# Shaping a minibinder against a bacterial TfoX N-terminal domain protein

The target was a bacterial TfoX N-terminal domain-containing protein, and the sequence used may represent a single domain of it. Its binding site combined hydrophobic side chains on several strands with neighboring loops and a border of charged residues.

Target sequence: MTLDGDLLNTLAPDASRKSQIDEVLLKLPGVKAKKISGLDAYFVDDKMFACISGNGVGLRVPAATAIDLQFSRGDVVPFQPGGMASSREWIQINRADAADYERDIELFRASLEFVKGARTR

Starting minibinder, 69 residues long: MSPTERRVMAEVERLIRERKFRDARKYLIYVADGESGLPLSPAVLMRLFALLFAVMIAEDRQEAARAAQ

Folding the sequences together gives this model.
């Protein structure tokens, strides 16, 4: 049963995971979702700050934040979409249950503000 | 590669070669948007996605270098 449930979640979860991730990301001001190269991507002011990739959410963060999170959270890994080399300003957050991404909302908000450039002004 | 794909790749490569990274980012988002209707193969779409990340990094570095003057 558990293995069958996990398999069924794998086969069906993209739509459910996207819907639950949308509940978190689309609450943020000015965020738009677009399908880019077949992947769900999230933009603010025409700059991408997040996308759904594989088993997780890729997120743009300052390099210091990326280092800190990779050391402090076992569910955070370097972001390597489509064979792209790791970027120091991109992480992937792997949550098995997409409902748990609501716990990351302050991190998503910080990423959105970083991409908008509010910190550098 | 189709004529459309060849034209898209040539334009992206031109913008990168000319170090017009903001323009390259905007163009990449436009052509790779699922709503664009452009007949791009999965292989080209994945290449464009990878280029988008490289271009965003290059744009940020260019802006940082300009701000350091």
């Amino acid at each position: 049963m558990t293995l069958d449930g996990d398999l069924l979640n794998t086969l069906a979860p993209d739509a459910s995971r996207k819907s639950q991730i949308d509940e978190v990301l689309l609450k943020l001001p000015g965020v738009k979702a677009k399908k880019i190269s077949g992947l769900d991507a999230y933009f603010v002011d025409d700059k991408m700050f997040a996308c759904i990739s594989g088993n997780g959410v890729g997120l743009r963060v300052p390099a210091a934040t990326a280092i800190d999170l990779q050391f402090s959270r076992g569910d955070v890994v370097p972001f390597q979409p489509g064979g792209m080399a790791s970027s120091r300003e991109w992480i992937q957050i792997n949550r098995a249950d997409a409902a748990d991404y609501e716990r990351d909302i302050e991190l998503f908000r910080a990423s959105l503000e970083f991409v908008k450039g509010a910190r550098t002004r | 590669m189709s004529p459309t794909e060849r034209r898209v790749m040539a334009e992206v490569e031109r913008l990168i070669r000319e170090r017009k990274f903001r323009d390259a980012r905007k163009y990449l988002i436009y052509v790779a948007d699922g709503e664009s209707g452009l007949p791009l193969s999965p292989a080209v779409l994945m290449r464009l996605f990878a280029l988008l990340f490289a271009v965003m990094i290059a744009e940020d570095r260019q802006e940082a270098a300009r701000a350091a003057q």

All structures and effects on binding described here came from computational prediction, and none from laboratory measurement.

In the starting complex, binder helix 3 lay across target M48, F79, P81 and W90, while helix 2 and the loop after it met target K34 through S37, F43, D46 and K47. Each trial placed a mutation in the best design so far and was judged against that design.

## Helix 3 and the loop before it

The first trial was M56W, which, per the model, probably lowered affinity for the target greatly. Binder M56, on helix 3, had rested against target M48 and W90. With tryptophan there, the binder could not be placed reliably on the target, so no new contacts could be read. The rigid double ring may have been too bulky for a space that flexible methionine could follow. Methionine stayed.

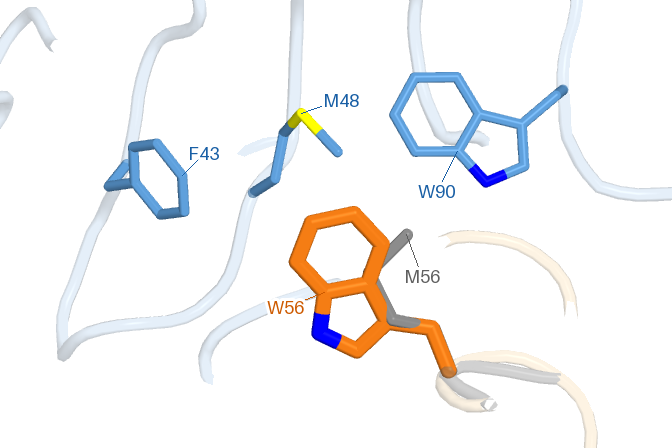
M56W laid onto the earlier design's pose near target F43, M48 and W90, with the old side chain gray, the new one orange and target residues blue. In every panel, a dashed line is a polar contact in that particular model; the discussion ignores those that don't recur across predictions.

Carrying A50H, the binder was predicted to attach more firmly. Alanine at this helix 3 position had only grazed target M84. Histidine reached the target loop, lying against P81, M84 and S86 and hydrogen bonding to the backbone of P81. Binder M46, F53 and M56 also gained contact with target P81, S86 and K47, respectively. A polar ring plausibly suited this loop because it could both fill space and pair with exposed backbone. A50H was carried forward.

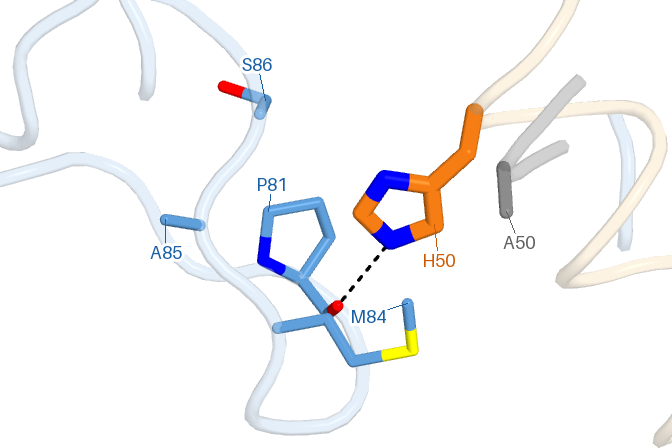
A50H beside target P81, M84, A85 and S86.

Following D33L, the binder was expected to bind much more weakly. Binder D33, in the loop after helix 2, had formed a salt bridge with target K34. Leucine still touched K34 and also reached target I36, but it had no charge to offer the lysine. The added hydrophobic contact apparently could not repay the lost ion pair, and aspartate was retained.

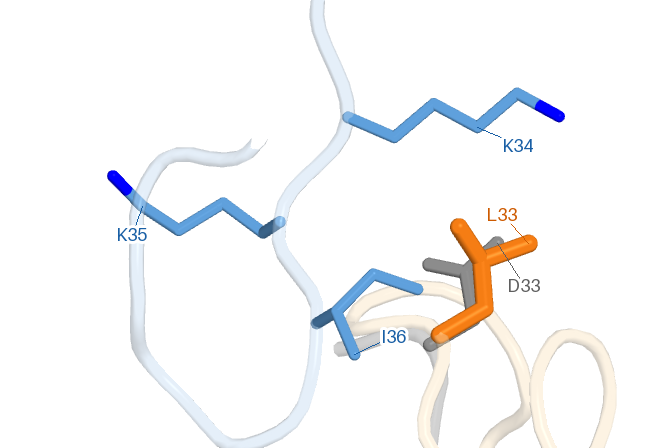
D33L with target K34, K35 and I36.

## Around target K47 and M48

With R25H, computed binding came out about equal to that of the best design so far. Binder R25, on helix 2, had hydrogen bonded to the backbone of target D46 and leaned on K47. Histidine did both, and binder I29 picked up a contact with target I36. These interactions seemed not to require arginine's length or full charge, but without a clear gain the mutation was set aside.

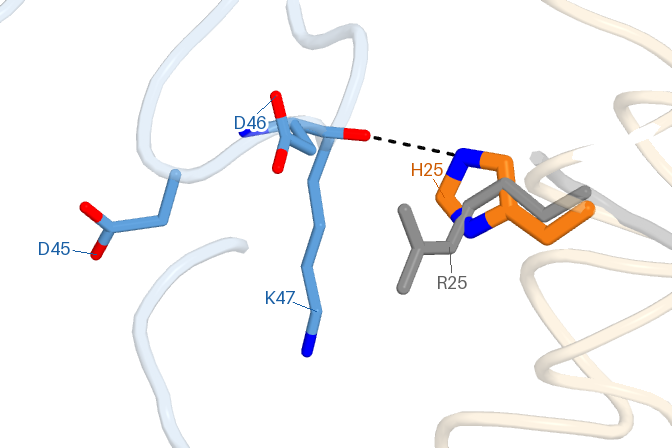
R25H near target D45, D46 and K47.

The prediction for M56E was that it might make the binder more potent at binding the target. In the best design so far, binder M56 touched target K47 and M48. Glutamate preserved those contacts while adding a hydrogen bond to the M48 backbone and a salt bridge with target R60. Slender like methionine and unlike tryptophan, it likely fitted the same space while engaging polar partners that methionine had left unused. M56E was kept alongside A50H.

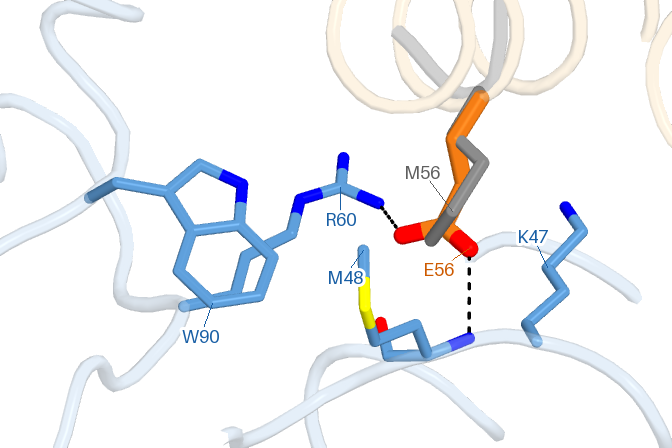
M56E among target K47, M48, R60 and W90.

According to the model, L52K probably cut affinity sharply. Binder L52, a turn from E56 on helix 3, had sat against target M48, and lysine did too. However, E56 lost its salt bridge with target R60 and its close fit against K47 and M48. Binder F49 gained contact with target F79, and H50 a hydrogen bond to the backbone of target A85, evidently without compensating. A positive charge at this hydrophobic spot may have been costly in itself and may have drawn E56 away. Leucine remained.

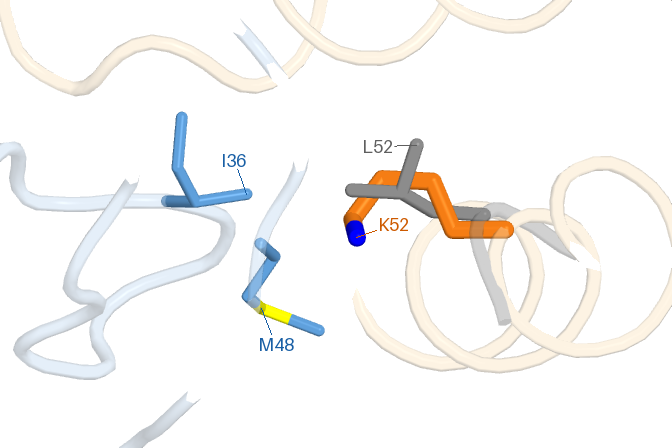
L52K next to target I36 and M48.

## The face of the strands and its charged border

Carrying I29F, the binder was modelled as attaching far less firmly. Binder I29, on helix 2, had nestled against target K34 and F43. Phenylalanine kept both and added target I36, so the contacts alone did not explain the loss. The larger ring may have fitted awkwardly against the strands, a reminder that touching more of a target need not mean fitting it better. The mutation was dropped.

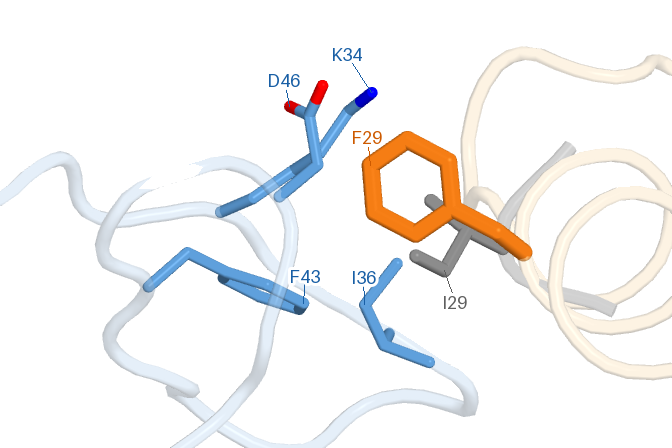
I29F with target K34, I36, F43 and D46.

After F49H, predicted binding was much weaker. Binder F49, on helix 3, had been surrounded by target I36, S37, L39, M48, C51 and P81. Histidine lay against only L39 and hydrogen bonded to the I36 backbone. Some contacts appeared elsewhere, but the backbone hydrogen bonds from binder G34 to target K35 and from binder L45 to target S37 disappeared. A smaller, polar ring probably filled this largely hydrophobic pocket poorly and unsettled its surroundings. Phenylalanine was retained.

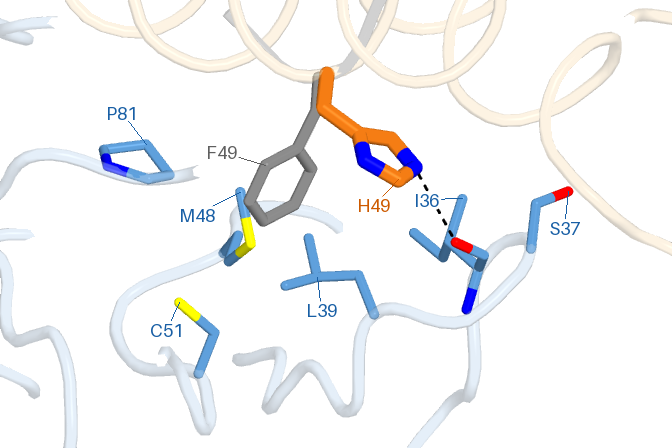
F49H amid target I36, S37, L39, M48, C51 and P81.

With E59Y, modelled binding came out far weaker than for the best design so far. Binder E59, on helix 3, had only brushed target K47, and tyrosine found no stable partner. The losses lay elsewhere: binder R25 let go of target D46 and K47, and binder E56 lost its salt bridge with target R60. Glutamate may have helped indirectly, by keeping negative charge near this basic patch, and it stayed in the design.

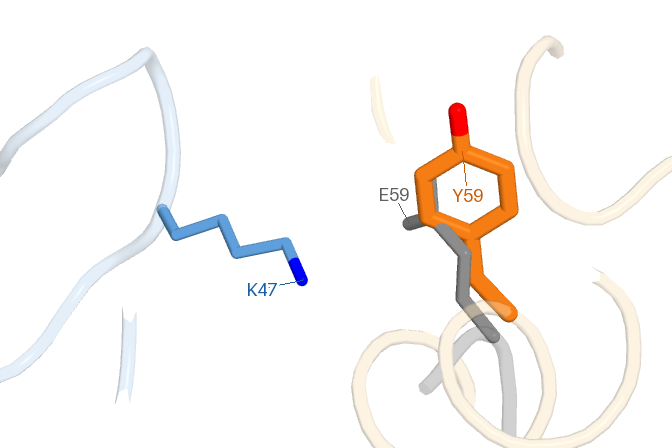
E59Y near target K47.

L52F looked likely, in the prediction, to leave the binder much less potent at binding. Phenylalanine maintained leucine's contact with target M48 and extended to target F43, so no lost contact accounted for the result. Taken with L52K, this suggested that position 52 was sensitive to size and shape as well as to charge. Leucine again remained.

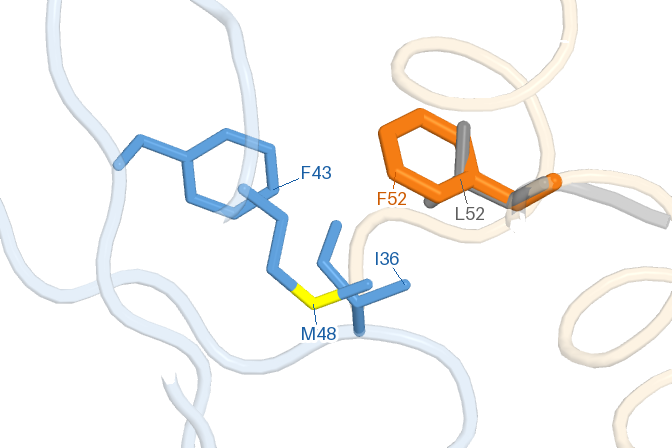
L52F beside target I36, F43 and M48.

Per the model, D60S probably lowered affinity. Binder D60, farther along helix 3, had formed salt bridges with target K47 and R60 and touched target A118. Serine offered just a hydrogen bond to target R60, and binder F49 lost contact with target C51. A short, neutral hydroxyl was presumably a poor substitute for a carboxylate between positive side chains. Aspartate was kept.

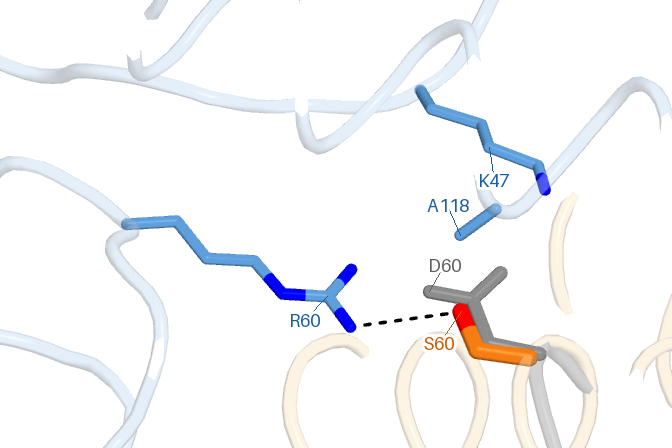
D60S with target K47, R60 and A118.

## The patch around target W90 and the stretch from K34 to S37

Carrying F53I, the binder was expected to hold the target more firmly. Binder F53, on helix 3, had contacted target M48, F79, P81, S86 and W90. Isoleucine retained only F79, S86 and W90, while binder F49 newly reached target F79. The more compact side chain may have fitted this patch more comfortably and allowed F49 to settle in. F53I was carried forward with A50H+M56E.

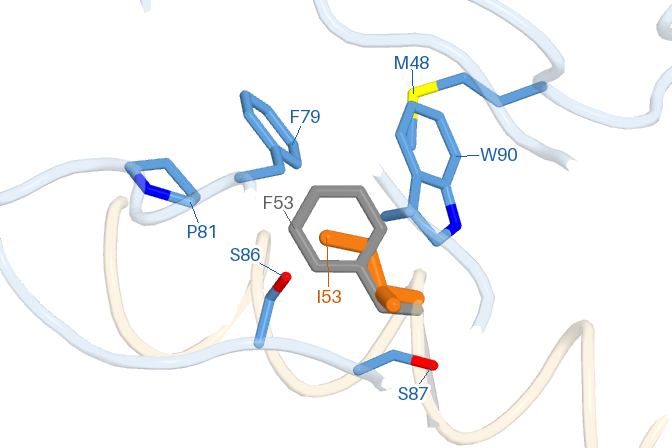
F53I among target M48, F79, P81, S86, S87 and W90.

Following I53A, the binder was computed to bind more weakly. Alanine still met target W90 but fell short of F79 and S86, and a new contact between binder I57 and target E89 apparently did not make up the difference. Although trimming phenylalanine to isoleucine had helped, a lone methyl group probably left too much space empty. Isoleucine stayed.

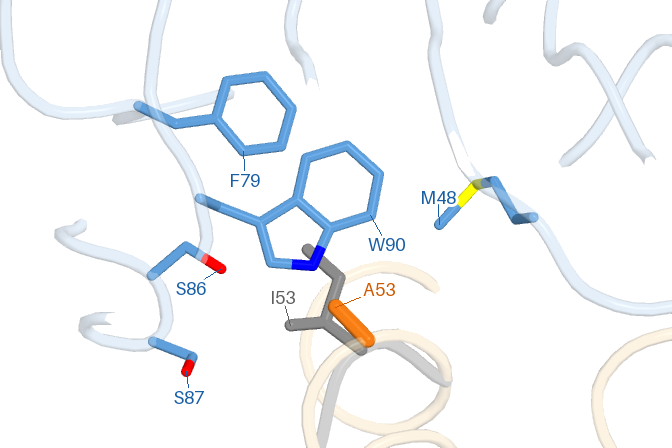
I53A with target M48, F79, S86, S87 and W90.

With A32K, predicted binding came out weaker than for the best design so far. Binder A32, at the end of helix 2, had shared a backbone-to-backbone hydrogen bond with target S37. Lysine lay against target I36 instead, and binder D33 lost its contact and salt bridge with target K34. The long, positive side chain may have hindered the close approach of the backbones or competed for D33. Alanine was retained.

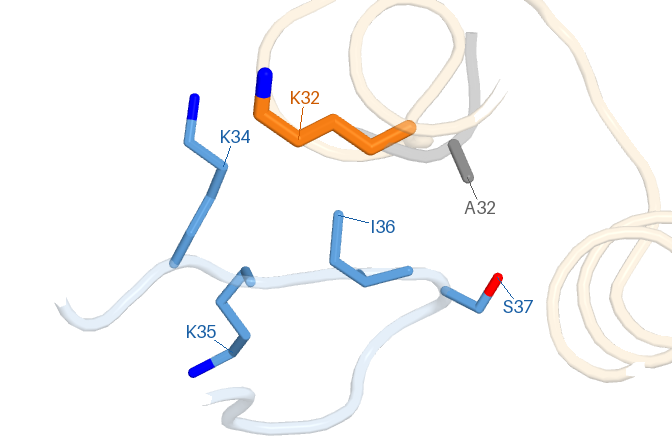
A32K alongside target K34, K35, I36 and S37.

By prediction, L52I might leave the binder about equally potent at binding. Where leucine had rested against target M48, isoleucine only skimmed I36 and M48. Since lysine and phenylalanine had both kept the M48 contact and fared far worse, a medium-sized aliphatic side chain seemed to matter more than that contact itself. The mutation was not adopted.

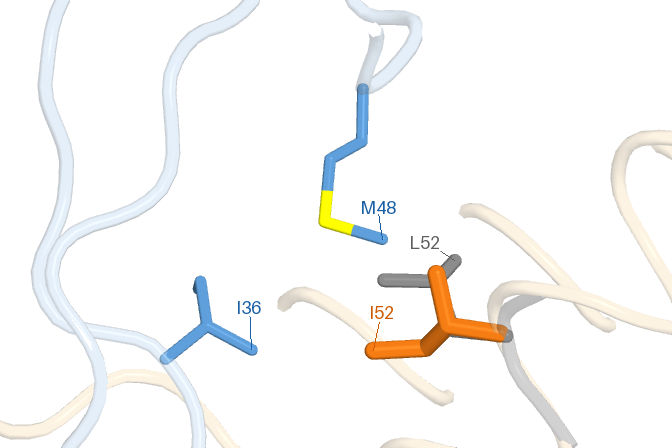
L52I near target I36 and M48.

According to the model, G34Y probably left affinity about unchanged. Binder G34, in the loop after helix 2, had hydrogen bonded through its backbone to the backbone of target K35. Tyrosine preserved the bond and also lay against K35. The useful interaction here appeared to belong to the main chain, with the added ring contributing little overall. Glycine remained.

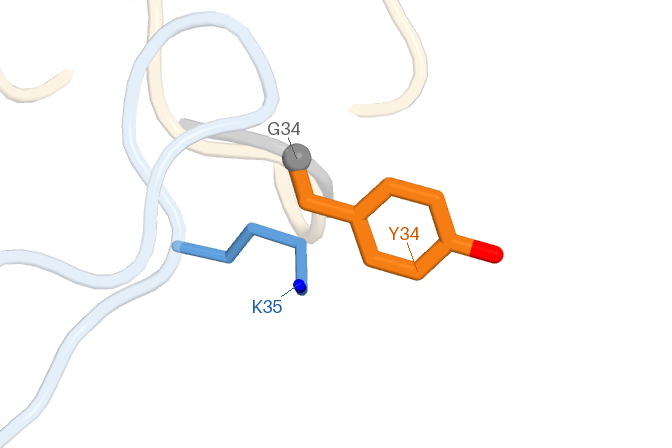
G34Y beside target K35.

Carrying I57Y, the binder was predicted to attach with much the same firmness. Binder I57, on helix 3, had made only glancing contact with target R60, S87, E89 and W90, whereas tyrosine settled against E89. This position probably sat at the rim of the interface, where resting on a flexible, charged side chain tends to add little. Isoleucine was kept.

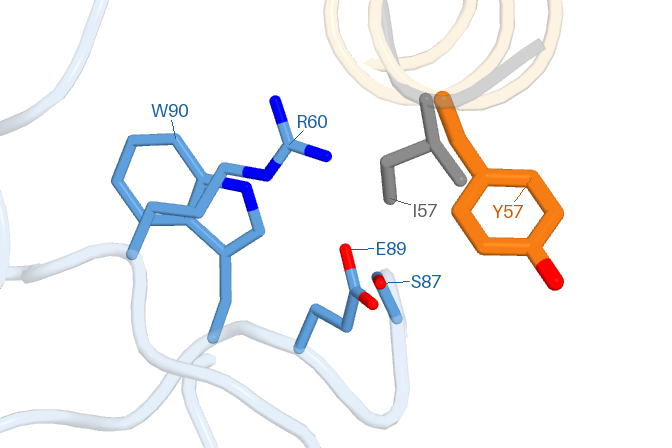
I57Y with target R60, S87, E89 and W90.

Following I53V, the binder was expected to bind about as strongly as before. Valine touched target W90 but gave up isoleucine's contacts with F79 and S86. Alanine had done the same and fared worse, so these contacts did not explain the difference. Valine's branched side chain may have filled enough of the space to stand in for isoleucine. The design kept I53.

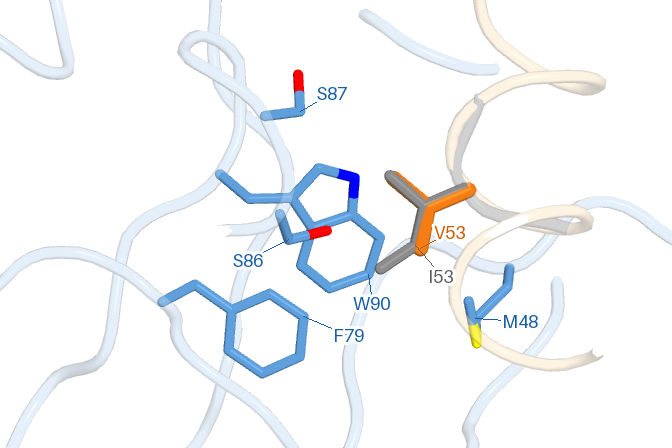
I53V among target M48, F79, S86, S87 and W90.

## The whole interface

The best design overall carried A50H+F53I+M56E, all on helix 3. It was predicted to bind far better than the starting design, and its interface was modelled with confidence.

Final sequence: MSPTERRVMAEVERLIRERKFRDARKYLIYVADGESGLPLSPAVLMRLFHLLIAVEIAEDRQEAARAAQ

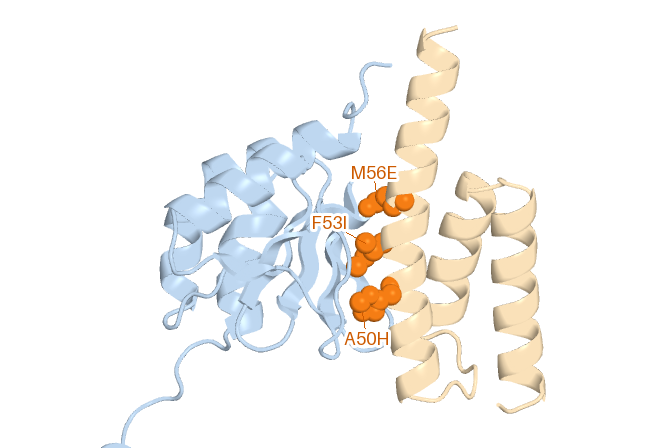
The whole final complex, with the target pale blue, the binder pale orange and the side chains of A50H+F53I+M56E as orange spheres.

The predictions favored a closely fitted hydrophobic center on binder helix 3. That meant phenylalanine at 49 for the pocket around target I36, L39 and M48, leucine or isoleucine at 52, and isoleucine or valine at 53 against target W90. Beside this center, they favored histidine at 50, which met the target loop at P81.

Toward target K47 and R60, they favored acidic side chains at binder positions 56, 59 and 60. In the final complex, binder D60 held the salt bridges, while E56 kept its hydrogen bond to the target M48 backbone but no longer showed its bridge to R60. On helix 2 and the following loop, the preferred residues were isoleucine at 29, alanine at 32 for the backbone bond to target S37, and aspartate at 33 opposite target K34. Binder positions 25, 34 and 57 tolerated the replacements tried.

The changes to avoid, by these predictions, were bulky aromatic rings at binder positions 29, 52, 56 and 59, lysine at 32 or 52, a polar ring at 49, a side chain as small as alanine at 53, and loss of the negative charge at 33 or 60.